# Fitting a nanobody around a ferredoxin's leucine

One leucine stands out on a putative ferredoxin from Nitrospina. It sits on a helix flanked by loops, and our starting nanobody surrounds it with side chains from its framework and all three of its binding loops, the CDRs.

Target sequence: MPKITVHDTETGEQKVFKVGYGGNLRKAAQHHDISLYRGLHEYTNCHGMGSCGTCLVEIEPMEHVNDHGLIEKLHKINGNRKLACRTKVYGDISIKTKLVE

Starting nanobody: QVQLVETGGGSVQAGDSLTLSCAASERISSFDVIGWYRQVPGKEREPVAALTIRNGGTNYADSVEGRFTISRDNAKNTMYLRMSSLKPEDTAVYYCAAEYIGYDGGLYEYWGQGTQVTVSS

The two are predicted to dock like this:
């Protein structure tokens, strides 16, 4: 099972959890009670629809996740950044969270 | 293979409305995201609108938000782009698109042939 190392940019804390191969990053974090949202975004996000952009993460390495799709392109999200709700995990990754204030 | 066919393009005046249709050869429920791109000659295709199949969520480019609405009719296996308050800047070839994410993490995209929309001032 791929291992996710989470660096919370709000708190400076590090957490680790595992996800099934091809598992959705947002859902897996939620299952492990790991918040991807800063402050009020926890209550006002789009619940995985991709429309709010508040589940933004930085990912290393990008080879272990899916390519950027239409929704990420619409939000001008590229490079090592993705929306966790649009991210499937296929290998070990490190992520930085809480990027949207 | 998946085929997407756009209809409804044409020439209109600024301020007019126009609705594009896209018929799919496979059930649209088999995709992760469906949507629309547009291309102005000499520029790259740009995303316009997206609809997430699982939950019905919509996303729009800033330049069209509030004016364009993406929708679908599962019974007709068709997606739509309703364009209102059209501007000359909306002149482009419009492509419907559908995508899914494979087991390998790769993005698999399908495109229509495009339909011209021309908006005169």
């Amino acid at each position: 099972m791929p291992k996710i190392t989470v660096h919370d940019t709000e708190t400076g804390e590090q957490k680790v959890f595992k996800v099934g191969y091809g598992g959705n990053l947002r859902k897996a974090a939620q299952h492990h009670d790991i918040s991807l949202y800063r402050g009020l975004h926890e209550y006002t996000n789009c619940h995985g629809m991709g429309s709010c952009g508040t589940c933004l993460v930085e990912i290393e390495p990008m080879e272990h996740v899916n390519d950027h799709g239409l929704i990420e392109k619409l939000h001008k999200i590229n490079g090592n950044r993705k929306l966790a709700c649009r991210t499937k995990v296929y290998g070990d990754i490190s992520i930085k969270t809480k990027l949207v204030e | 293979q998946v085929q997407l066919v756009e209809t409804g393009g044409g020439s209109v005046q600024a301020g007019d409305s126009l609705t594009l249709s896209c018929a799919a050869s496979e059930r649209i429920s088999s995709f992760d995201v469906i949507g629309w791109y547009r291309q102005v000659p000499g520029k790259e295709r740009e995303p316009v609108a997206a609809l997430t199949i699982r939950n019905g969520g919509t996303n729009y480019a800033d330049s069209v938000e509030g004016r364009f609405t993406i929708s679908r009719d599962n019974a007709k296996n068709t997606m739509y782009l309703r364009m209102s308050s059209l501007k000359p800047e909306d002149t482009a070839v419009y492509y419907c698109a559908a995508e899914y994410i494979g087991y390998d993490g790769g993005l698999y995209e399908y495109w229509g042939q495009g339909t011209q929309v021309t908006v005169s001032s």

Numbering runs sequentially along each chain, with no antibody scheme. The structures and effects described here come from computation and remain unverified by experiment.

That leucine is the target's Leu70, and it shares its helix with Ile71, Lys73, Leu74 and His75. The site also includes a loop from Gly48 to Ser51, another from Val65 to Gly69, and Tyr21, Arg86, Lys88 and Tyr90. In each round, a script makes two swaps in the nanobody, and the variant is compared with the working design, the best one so far.

## Round 1: p.Asn59Thr/p.Gly106Arg

With p.Asn59Thr/p.Gly106Arg, the binder is expected to bind more tightly. In CDR2, Asn59 lies against the target's Ser51 and hydrogen-bonds to His75. Thr59 instead bonds to the target's Gly50 backbone and rests against Leu74 and His75, while the binder's Asn55 gains a bond to the Gly48 backbone.

Threonine's hydroxyl and methyl plausibly suit a spot between polar backbone and greasy helix. Position 106 in CDR3 only grazes the target's Asp67 as either residue, though its contribution cannot be separated. Both swaps enter the working design.

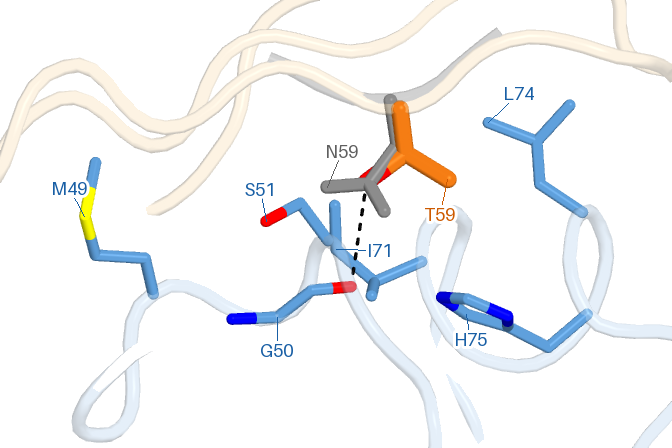
The p.Asn59Thr swap, with the old side chain in gray, the new one in orange and target residues, including Gly50, Leu74 and His75, in blue. Only one of the repeated predictions is pictured each time, with dashes for its possible hydrogen bonds; the text goes by what most predictions agree on, which may be fewer bonds.

## Round 2: p.Val33Thr/p.Thr52Asp

With p.Val33Thr/p.Thr52Asp, predicted binding improves. In CDR1, Thr33 keeps the contacts that the similarly shaped valine makes with the target's Leu70 and Ile71. In CDR2, Thr52 only brushes the target's Met49, Ile71 and Arg86, whereas Asp52 forms a salt bridge with Arg86.

The binder's Arg54 also no longer sits near the like charge of the target's Lys27. Better charge matching is a likely explanation, although neither swap is tested alone. Both carry forward.

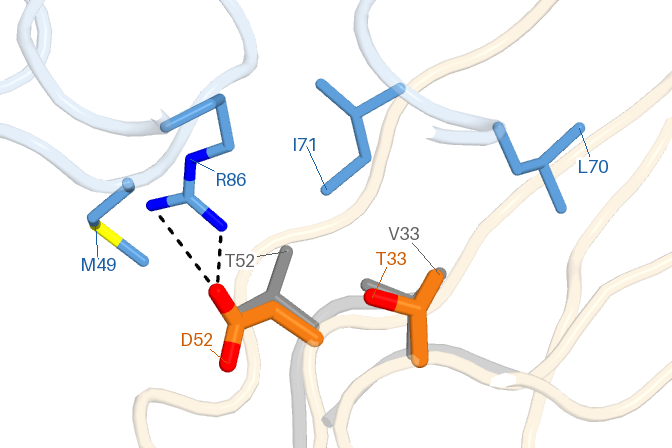
The p.Val33Thr/p.Thr52Asp swaps with the target's Met49, Leu70, Ile71 and Arg86.

## Round 3: p.Gly57Val/p.Gly102Val

Computationally, the binder carrying p.Gly57Val/p.Gly102Val binds less well than the working design. Val57 in CDR2 turns a faint touch on the target's Met49 into real contact with Met49 and Ser51. Val102 in CDR3 skims the target's Tyr90, as the glycine does.

The binder's Tyr37 gains a hydrogen bond to Lys73, and Asn55 switches its bond from Gly48 to Met49. However, Thr59 loses its bond to Gly50, and Leu107 leaves Gly69. The added bulk may be nudging well-placed neighbors aside. Both glycines stay.

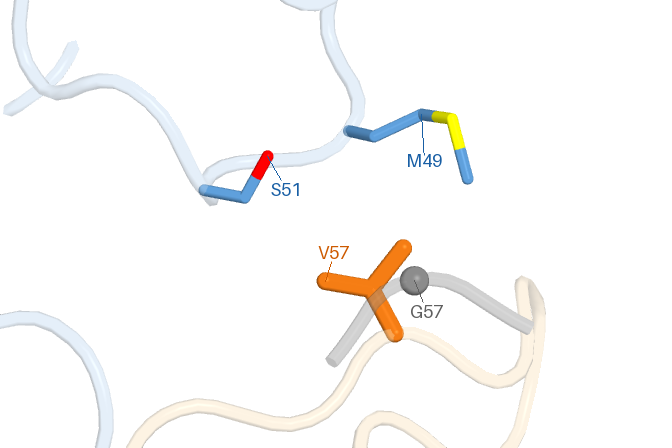
The p.Gly57Val swap beside the target's Met49 and Ser51.

## Round 4: p.Tyr103Leu/p.Leu107Ser

After p.Tyr103Leu/p.Leu107Ser, modelled binding deteriorates sharply. Both positions are in CDR3. Tyr103 lightly touches the target's Tyr21 and Tyr90, and leucine reaches only Tyr90. Ser107 preserves the backbone hydrogen bond to the target's Asp67 but gives up leucine's snug fit against Asp67 and Gly69.

Serine is probably too small to cover that loop, though the missing tyrosine may matter too. Neither swap is kept.

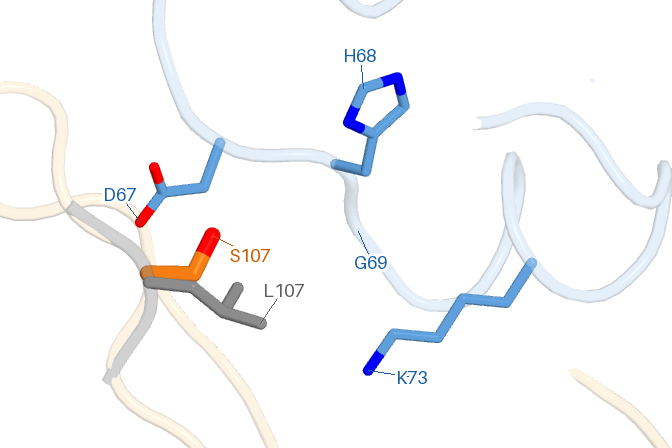
The p.Leu107Ser swap near the target's Asp67, His68, Gly69 and Lys73.

## Round 5: p.Ala50Tyr/p.Asn55Val

Variant p.Ala50Tyr/p.Asn55Val is predicted to be strongly affinity-lowering. In the working design's CDR2, Ala50 touches the target's Leu70, while Asn55 bonds to the Gly48 backbone and leans on Met49.

The variant has no reliable placement on the target, so its contacts are unknown. A tyrosine ring may not fit where a methyl group already meets Leu70, and valine cannot make asparagine's side-chain bonds. The working design stands.

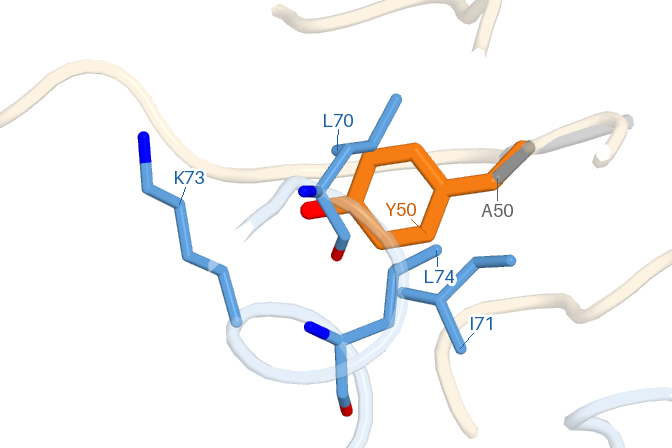
The p.Ala50Tyr swap, laid onto the earlier design's pose, with the target's Leu70, Ile71, Lys73 and Leu74.

## Round 6: p.Gly35Glu/p.Gly56Glu

With p.Gly35Glu/p.Gly56Glu, predicted binding goes down steeply. Gly35 in CDR1 sits at the edge of contact with the target's Leu70, and Gly56 in CDR2 is similarly placed near Met49. With glutamates there, the model cannot settle on a complex.

A glycine with little contact may still be leaving room for the target or letting a loop turn, and either role could be lost here. Both swaps are dropped.

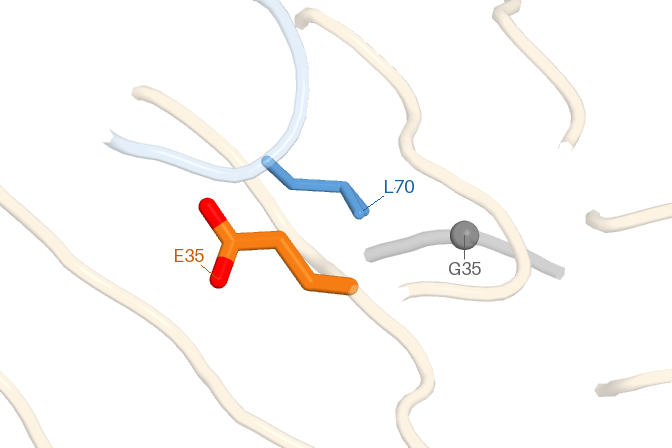
The p.Gly35Glu swap and the target's Leu70.

## Round 7: p.Thr59Asn/p.Arg106Gly

With p.Thr59Asn/p.Arg106Gly, which undoes the first round, the binder is expected to bind less tightly. Asn59 hydrogen-bonds to the target's His75 and the backbone of Met49 and Ser51, and touches Ser51 and Ile71. It forfeits threonine's bond to Gly50 and its contact with Leu74. Position 106 remains marginal, near Asp67.

Extra hydrogen bonds need not help, perhaps because each replaces one with water. Thr59 and Arg106 remain, favored again as a pair.

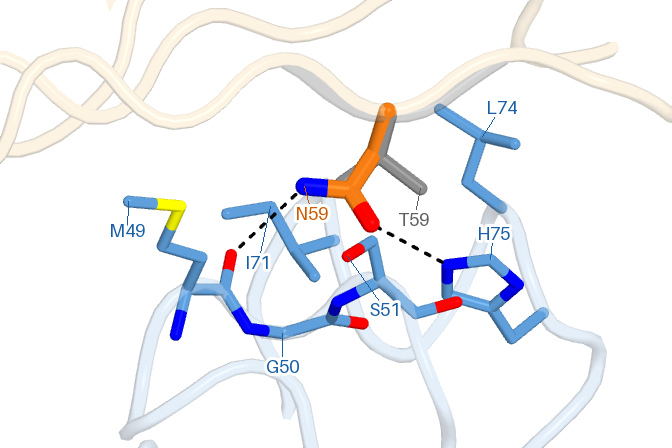
The p.Thr59Asn swap among the target's Met49, Gly50, Ser51, Ile71, Leu74 and His75.

## Round 8: p.Gly35Thr/p.Glu99His

With p.Gly35Thr/p.Glu99His, computed binding weakens greatly. Glu99 in CDR3 lies along the target's Gly69 and Leu70 and hydrogen-bonds to the Leu70 backbone, while Gly35 sits just off that same leucine.

No dependable arrangement emerges for the variant. Histidine may be unable to reproduce glutamate's bond, and threonine may crowd Leu70. Neither swap is adopted.

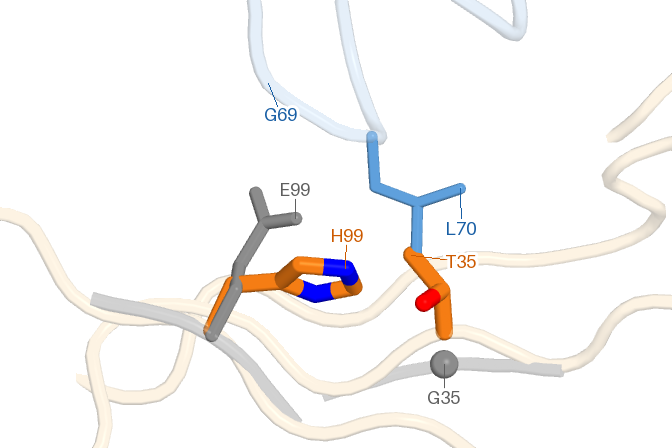
The p.Gly35Thr/p.Glu99His swaps, laid onto the earlier design's pose, with the target's Gly69 and Leu70.

## Round 9: p.Gly35Ile/p.Gly56Lys

In the model, the binder carrying p.Gly35Ile/p.Gly56Lys compares very unfavorably with the working design. The glycines' light contacts with the target's Leu70 and Met49 give way to a complex too uncertain to read.

Charged, polar and now greasy side chains at position 35 have all accompanied this result, which suggests a problem of size, although each comes with a second swap. The glycines are retained.

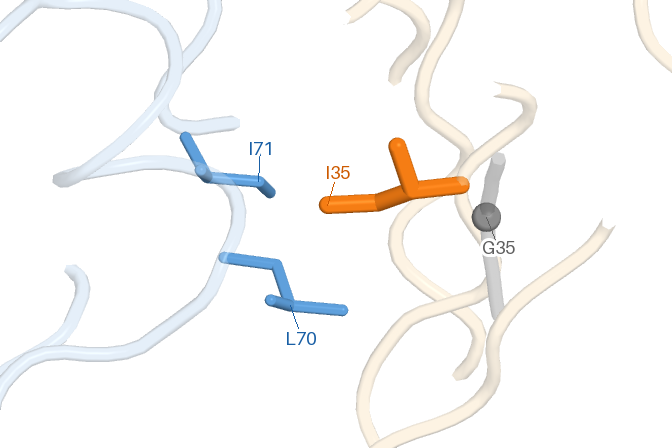
The p.Gly35Ile swap with the target's Leu70 and Ile71.

## Round 10: p.Ile101Thr/p.Leu107Tyr

Predicted binding after p.Ile101Thr/p.Leu107Tyr deteriorates markedly. In CDR3, Thr101 keeps isoleucine's contact with the target's Asn66 and adds Lys88, which also forms a salt bridge with the binder's Asp32. Tyr107 holds on to Asp67 but loses leucine's contact with Gly69.

A flat ring may fit this loop less well than a branched aliphatic chain, though the contacts alone hardly explain so large a drop. The working design is unchanged.

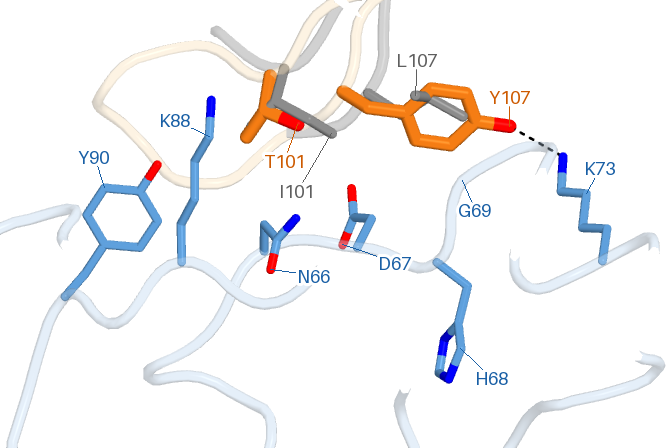
The p.Ile101Thr/p.Leu107Tyr swaps with the target's Asn66, Asp67, Gly69 and Lys88.

## Round 11: p.Asp52Asn/p.Gly56Tyr

Variant p.Asp52Asn/p.Gly56Tyr is computed to be affinity-lowering. Asn52 has nearly aspartate's shape but no charge, and the salt bridge to the target's Arg86 fades to slight contact with Met49, Ile71 and Arg86. Tyr56, for all its size, only skims Met49, like the glycine.

The lost charge is the most visible explanation, though the tyrosine could contribute. Asp52 and Gly56 stay.

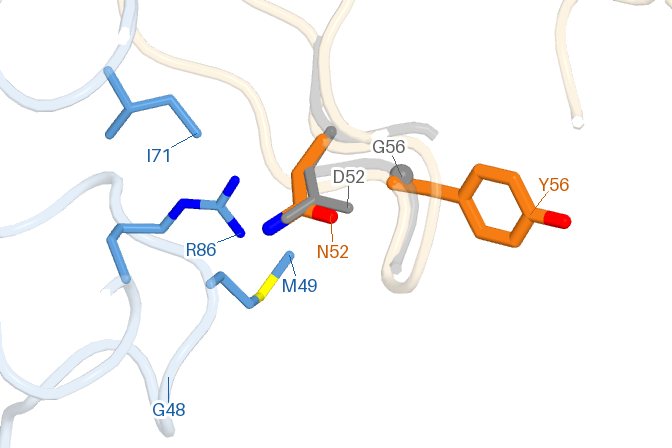
The p.Asp52Asn/p.Gly56Tyr swaps with the target's Gly48, Met49, Ile71 and Arg86.

## Round 12: p.Gly105Leu/p.Leu107Glu

With p.Gly105Leu/p.Leu107Glu, modelled binding goes down a long way. In the working design, the backbones of Gly105 and Leu107 both hydrogen-bond to the target's Asp67. Those bonds vanish here: Leu105 lies against the target's Tyr21 and Tyr90, and Glu107 hovers loosely over Asn66 through Gly69.

The new hydrophobic contact apparently cannot make up for unfastening CDR3 from Asp67. Both swaps are discarded.

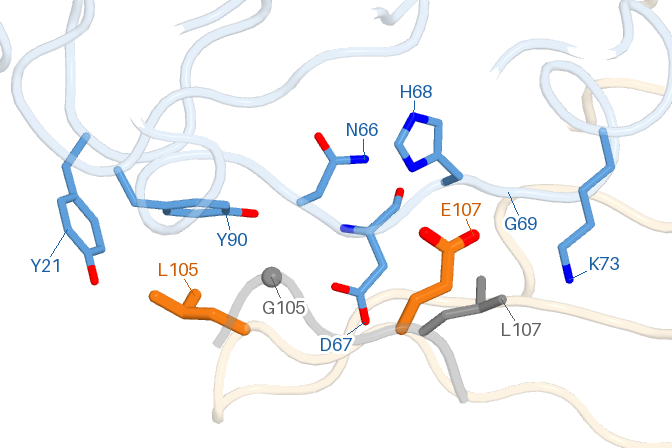
The p.Gly105Leu/p.Leu107Glu swaps with the target's Tyr21, Asp67, Gly69 and Tyr90.

## Round 13: p.Leu107Glu/p.Glu109Gln

With p.Leu107Glu/p.Glu109Gln, the binder is expected to bind far less tightly. Neutral Gln109 in CDR3 loses glutamate's salt bridge to the target's Lys73, and Glu107 takes it over while keeping the backbone bond to Asp67.

Lys73 thus still has a partner, but leucine's close contact with Asp67 and Gly69 is gone. Moving the charge seems a poor trade for that cover, and the variant is set aside.

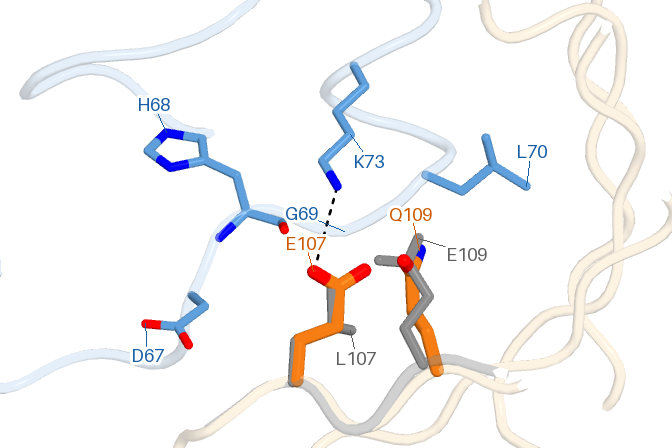
The p.Leu107Glu/p.Glu109Gln swaps with the target's Asp67, Gly69 and Lys73.

## Round 14: p.Tyr103Ile/p.Leu107Phe

With p.Tyr103Ile/p.Leu107Phe, predicted binding weakens severely. Ile103 lacks even tyrosine's light touch on the target's Tyr21 and Tyr90. Phe107 still covers Asp67 and Gly69, but both it and the binder's Gly105 lose their backbone bonds to Asp67. Thr33 also slips off Leu70.

New contacts from the binder's Tyr37 to Lys73 and Ile101 to Lys88 do not appear to compensate. Covering the loop may only pay when the backbones stay aligned. Neither swap survives.

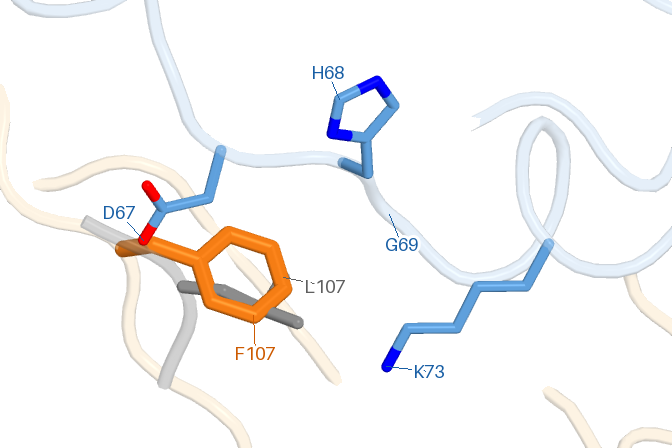
The p.Leu107Phe swap near the target's Asp67, His68, Gly69 and Lys73.

## Round 15: p.Asn55Val/p.Arg106Tyr

Computationally, the binder carrying p.Asn55Val/p.Arg106Tyr binds less favorably than the working design. Val55 keeps the contact with the target's Met49 but loses asparagine's bond to the Gly48 backbone, a plausible cost. Tyr106 is as peripheral to Asp67 as arginine.

Because this complex holds together with Val55, Tyr50 becomes the likelier source of trouble in round 5. Asn55 and Arg106 are kept.

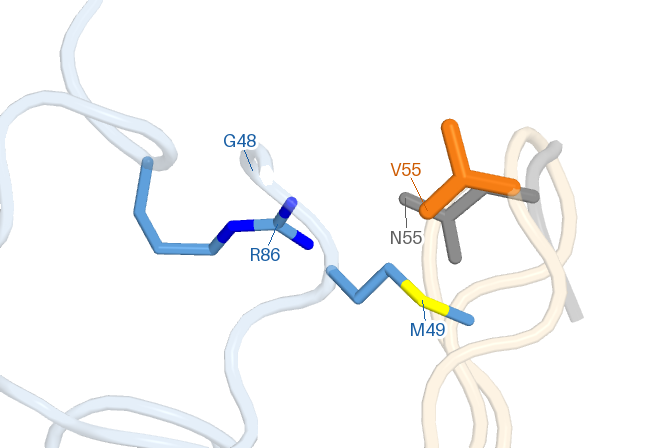
The p.Asn55Val swap with the target's Gly48, Met49 and Arg86.

## Round 16: p.Ile101Trp/p.Asp104Arg

Modelled binding after p.Ile101Trp/p.Asp104Arg improves. Where Ile101 meets only the target's Asn66, Trp101 spreads across Asn66, Asp67, His68, Gly69 and Lys88. Asp104 has no consistent partner, but Arg104 hydrogen-bonds to the target's Tyr21. The binder's Gly105 also gains a backbone bond to Tyr90.

A broad ring and a long polar side chain seem to reach unused surface while sparing the existing anchors. The two share the credit, and both join the working design.

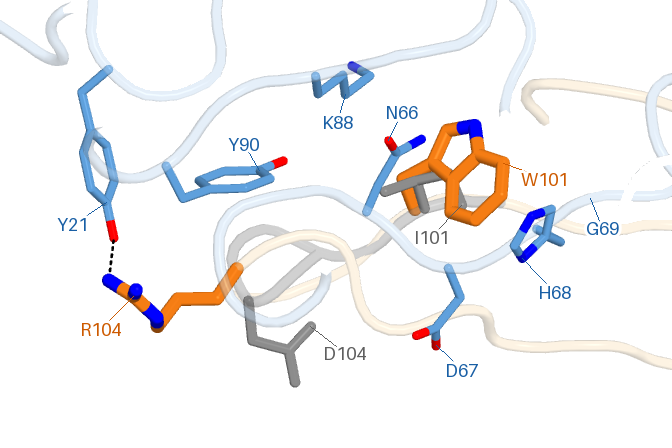
The p.Ile101Trp/p.Asp104Arg swaps with the target's Tyr21, Asn66 through Gly69, Lys88 and Tyr90.

## Round 17: p.Ala50Val/p.Gly105Ser

Variant p.Ala50Val/p.Gly105Ser is predicted to lower affinity substantially. Ala50 touches the target's Leu70, and Gly105 now bonds through its backbone to both Asp67 and Tyr90. Modest as the swaps look, the model finds no trustworthy way to seat the variant.

Valine may crowd Leu70, or serine may disturb a backbone shape that glycine adopts easily. The working design keeps its smaller residues.

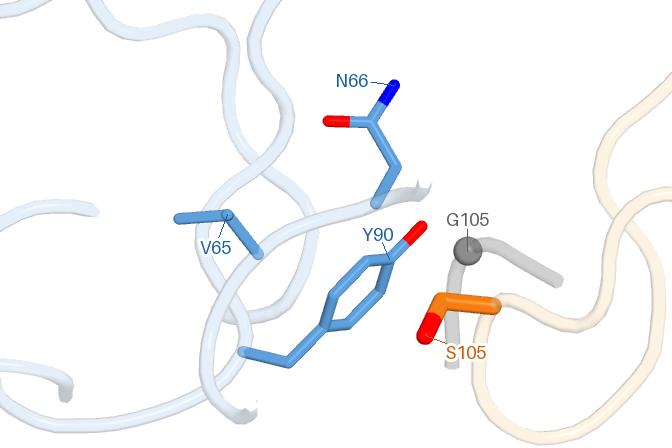
The p.Gly105Ser swap with the target's Val65, Asn66 and Tyr90.

## Round 18: p.Leu107Ile/p.Glu109Met

With p.Leu107Ile/p.Glu109Met, computed binding goes down. Ile107 retains the bond and contact with the target's Asp67 but misses Gly69. Met109 gives up the Lys73 salt bridge and finds no lasting partner, while the binder's Arg104 picks up contact with Tyr90.

This drop is milder than with the other replacements at 107, perhaps because isoleucine most resembles leucine. The swaps are still not carried forward.

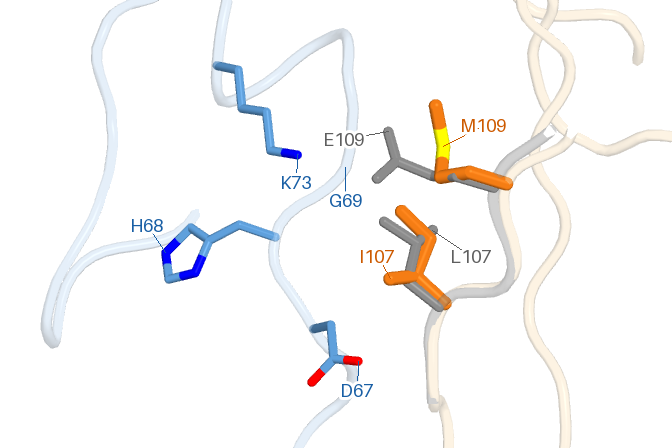
The p.Leu107Ile/p.Glu109Met swaps with the target's Asp67, Gly69 and Lys73.

## Round 19: p.Gly35Ala/p.Asp52Ile

With p.Gly35Ala/p.Asp52Ile, the binder is expected to bind much less tightly. Ala35 presses on the target's Leu70, which glycine only grazes, but the binder's Ala50 loses Leu70 and its framework Pro47 loses Lys73. Ile52 trades the Arg86 salt bridge for contact with Ile71 and Arg86, and that arginine turns to the binder's Asp32 and Thr33.

Even one added methyl may displace the helix, though losing Asp52 could matter as much. Both swaps are left behind.

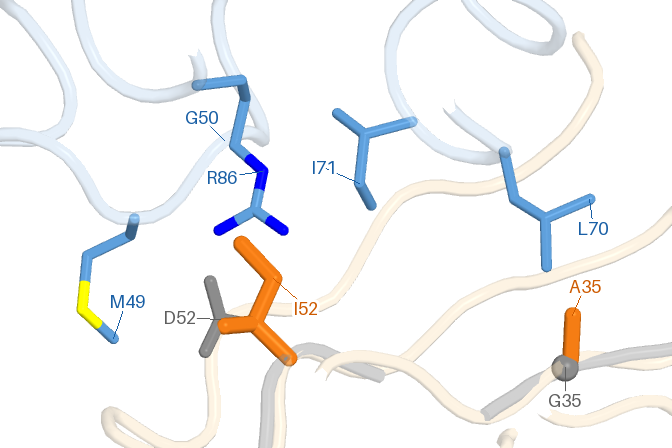
The p.Gly35Ala/p.Asp52Ile swaps with the target's Met49, Leu70, Ile71 and Arg86.

## The final design

The best design overall comes from round 16 and carries p.Val33Thr/p.Thr52Asp/p.Asn59Thr/p.Ile101Trp/p.Asp104Arg/p.Gly106Arg. It is predicted to bind far better than the starting nanobody, and the model is confident about its interface.

Final sequence: QVQLVETGGGSVQAGDSLTLSCAASERISSFDTIGWYRQVPGKEREPVAALDIRNGGTTYADSVEGRFTISRDNAKNTMYLRMSSLKPEDTAVYYCAAEYWGYRGRLYEYWGQGTQVTVSS

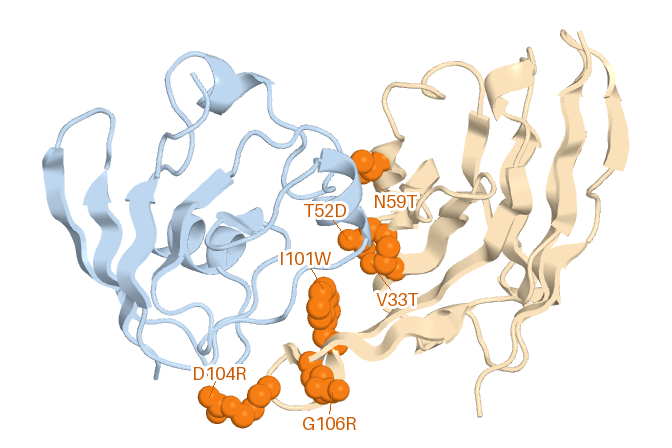
The whole final complex, with the target in pale blue, the binder in pale orange and side chains that differ from the start as orange spheres.

## What this target wants

Since swaps come in pairs, preferences at single positions are inferences. Around the target's Leu70, the predictions favor a close cradle made of the binder's Thr33, Tyr37, Ala50 and Glu99, with Pro47 against Lys73 and Leu74. Gly35 and Ala50 appear to need to stay small.

Along the target's Asn66 to Gly69 loop, they favor broad, aromatic Trp101, aliphatic Leu107 and a glycine at 105, with the backbone bonds to Asp67 intact. Around the rim, they favor acidic Asp52 and Glu109 opposite the target's Arg86 and Lys73, and hydrogen-bonding Asn55, Thr59 and Arg104 opposite its Gly48, Gly50 and Tyr21.

The predictions argue against adding bulk beside Leu70, replacing Leu107, neutralizing either salt bridge, or filling in glycines simply because they touch little. New contacts seem to help most when they leave these anchors in place.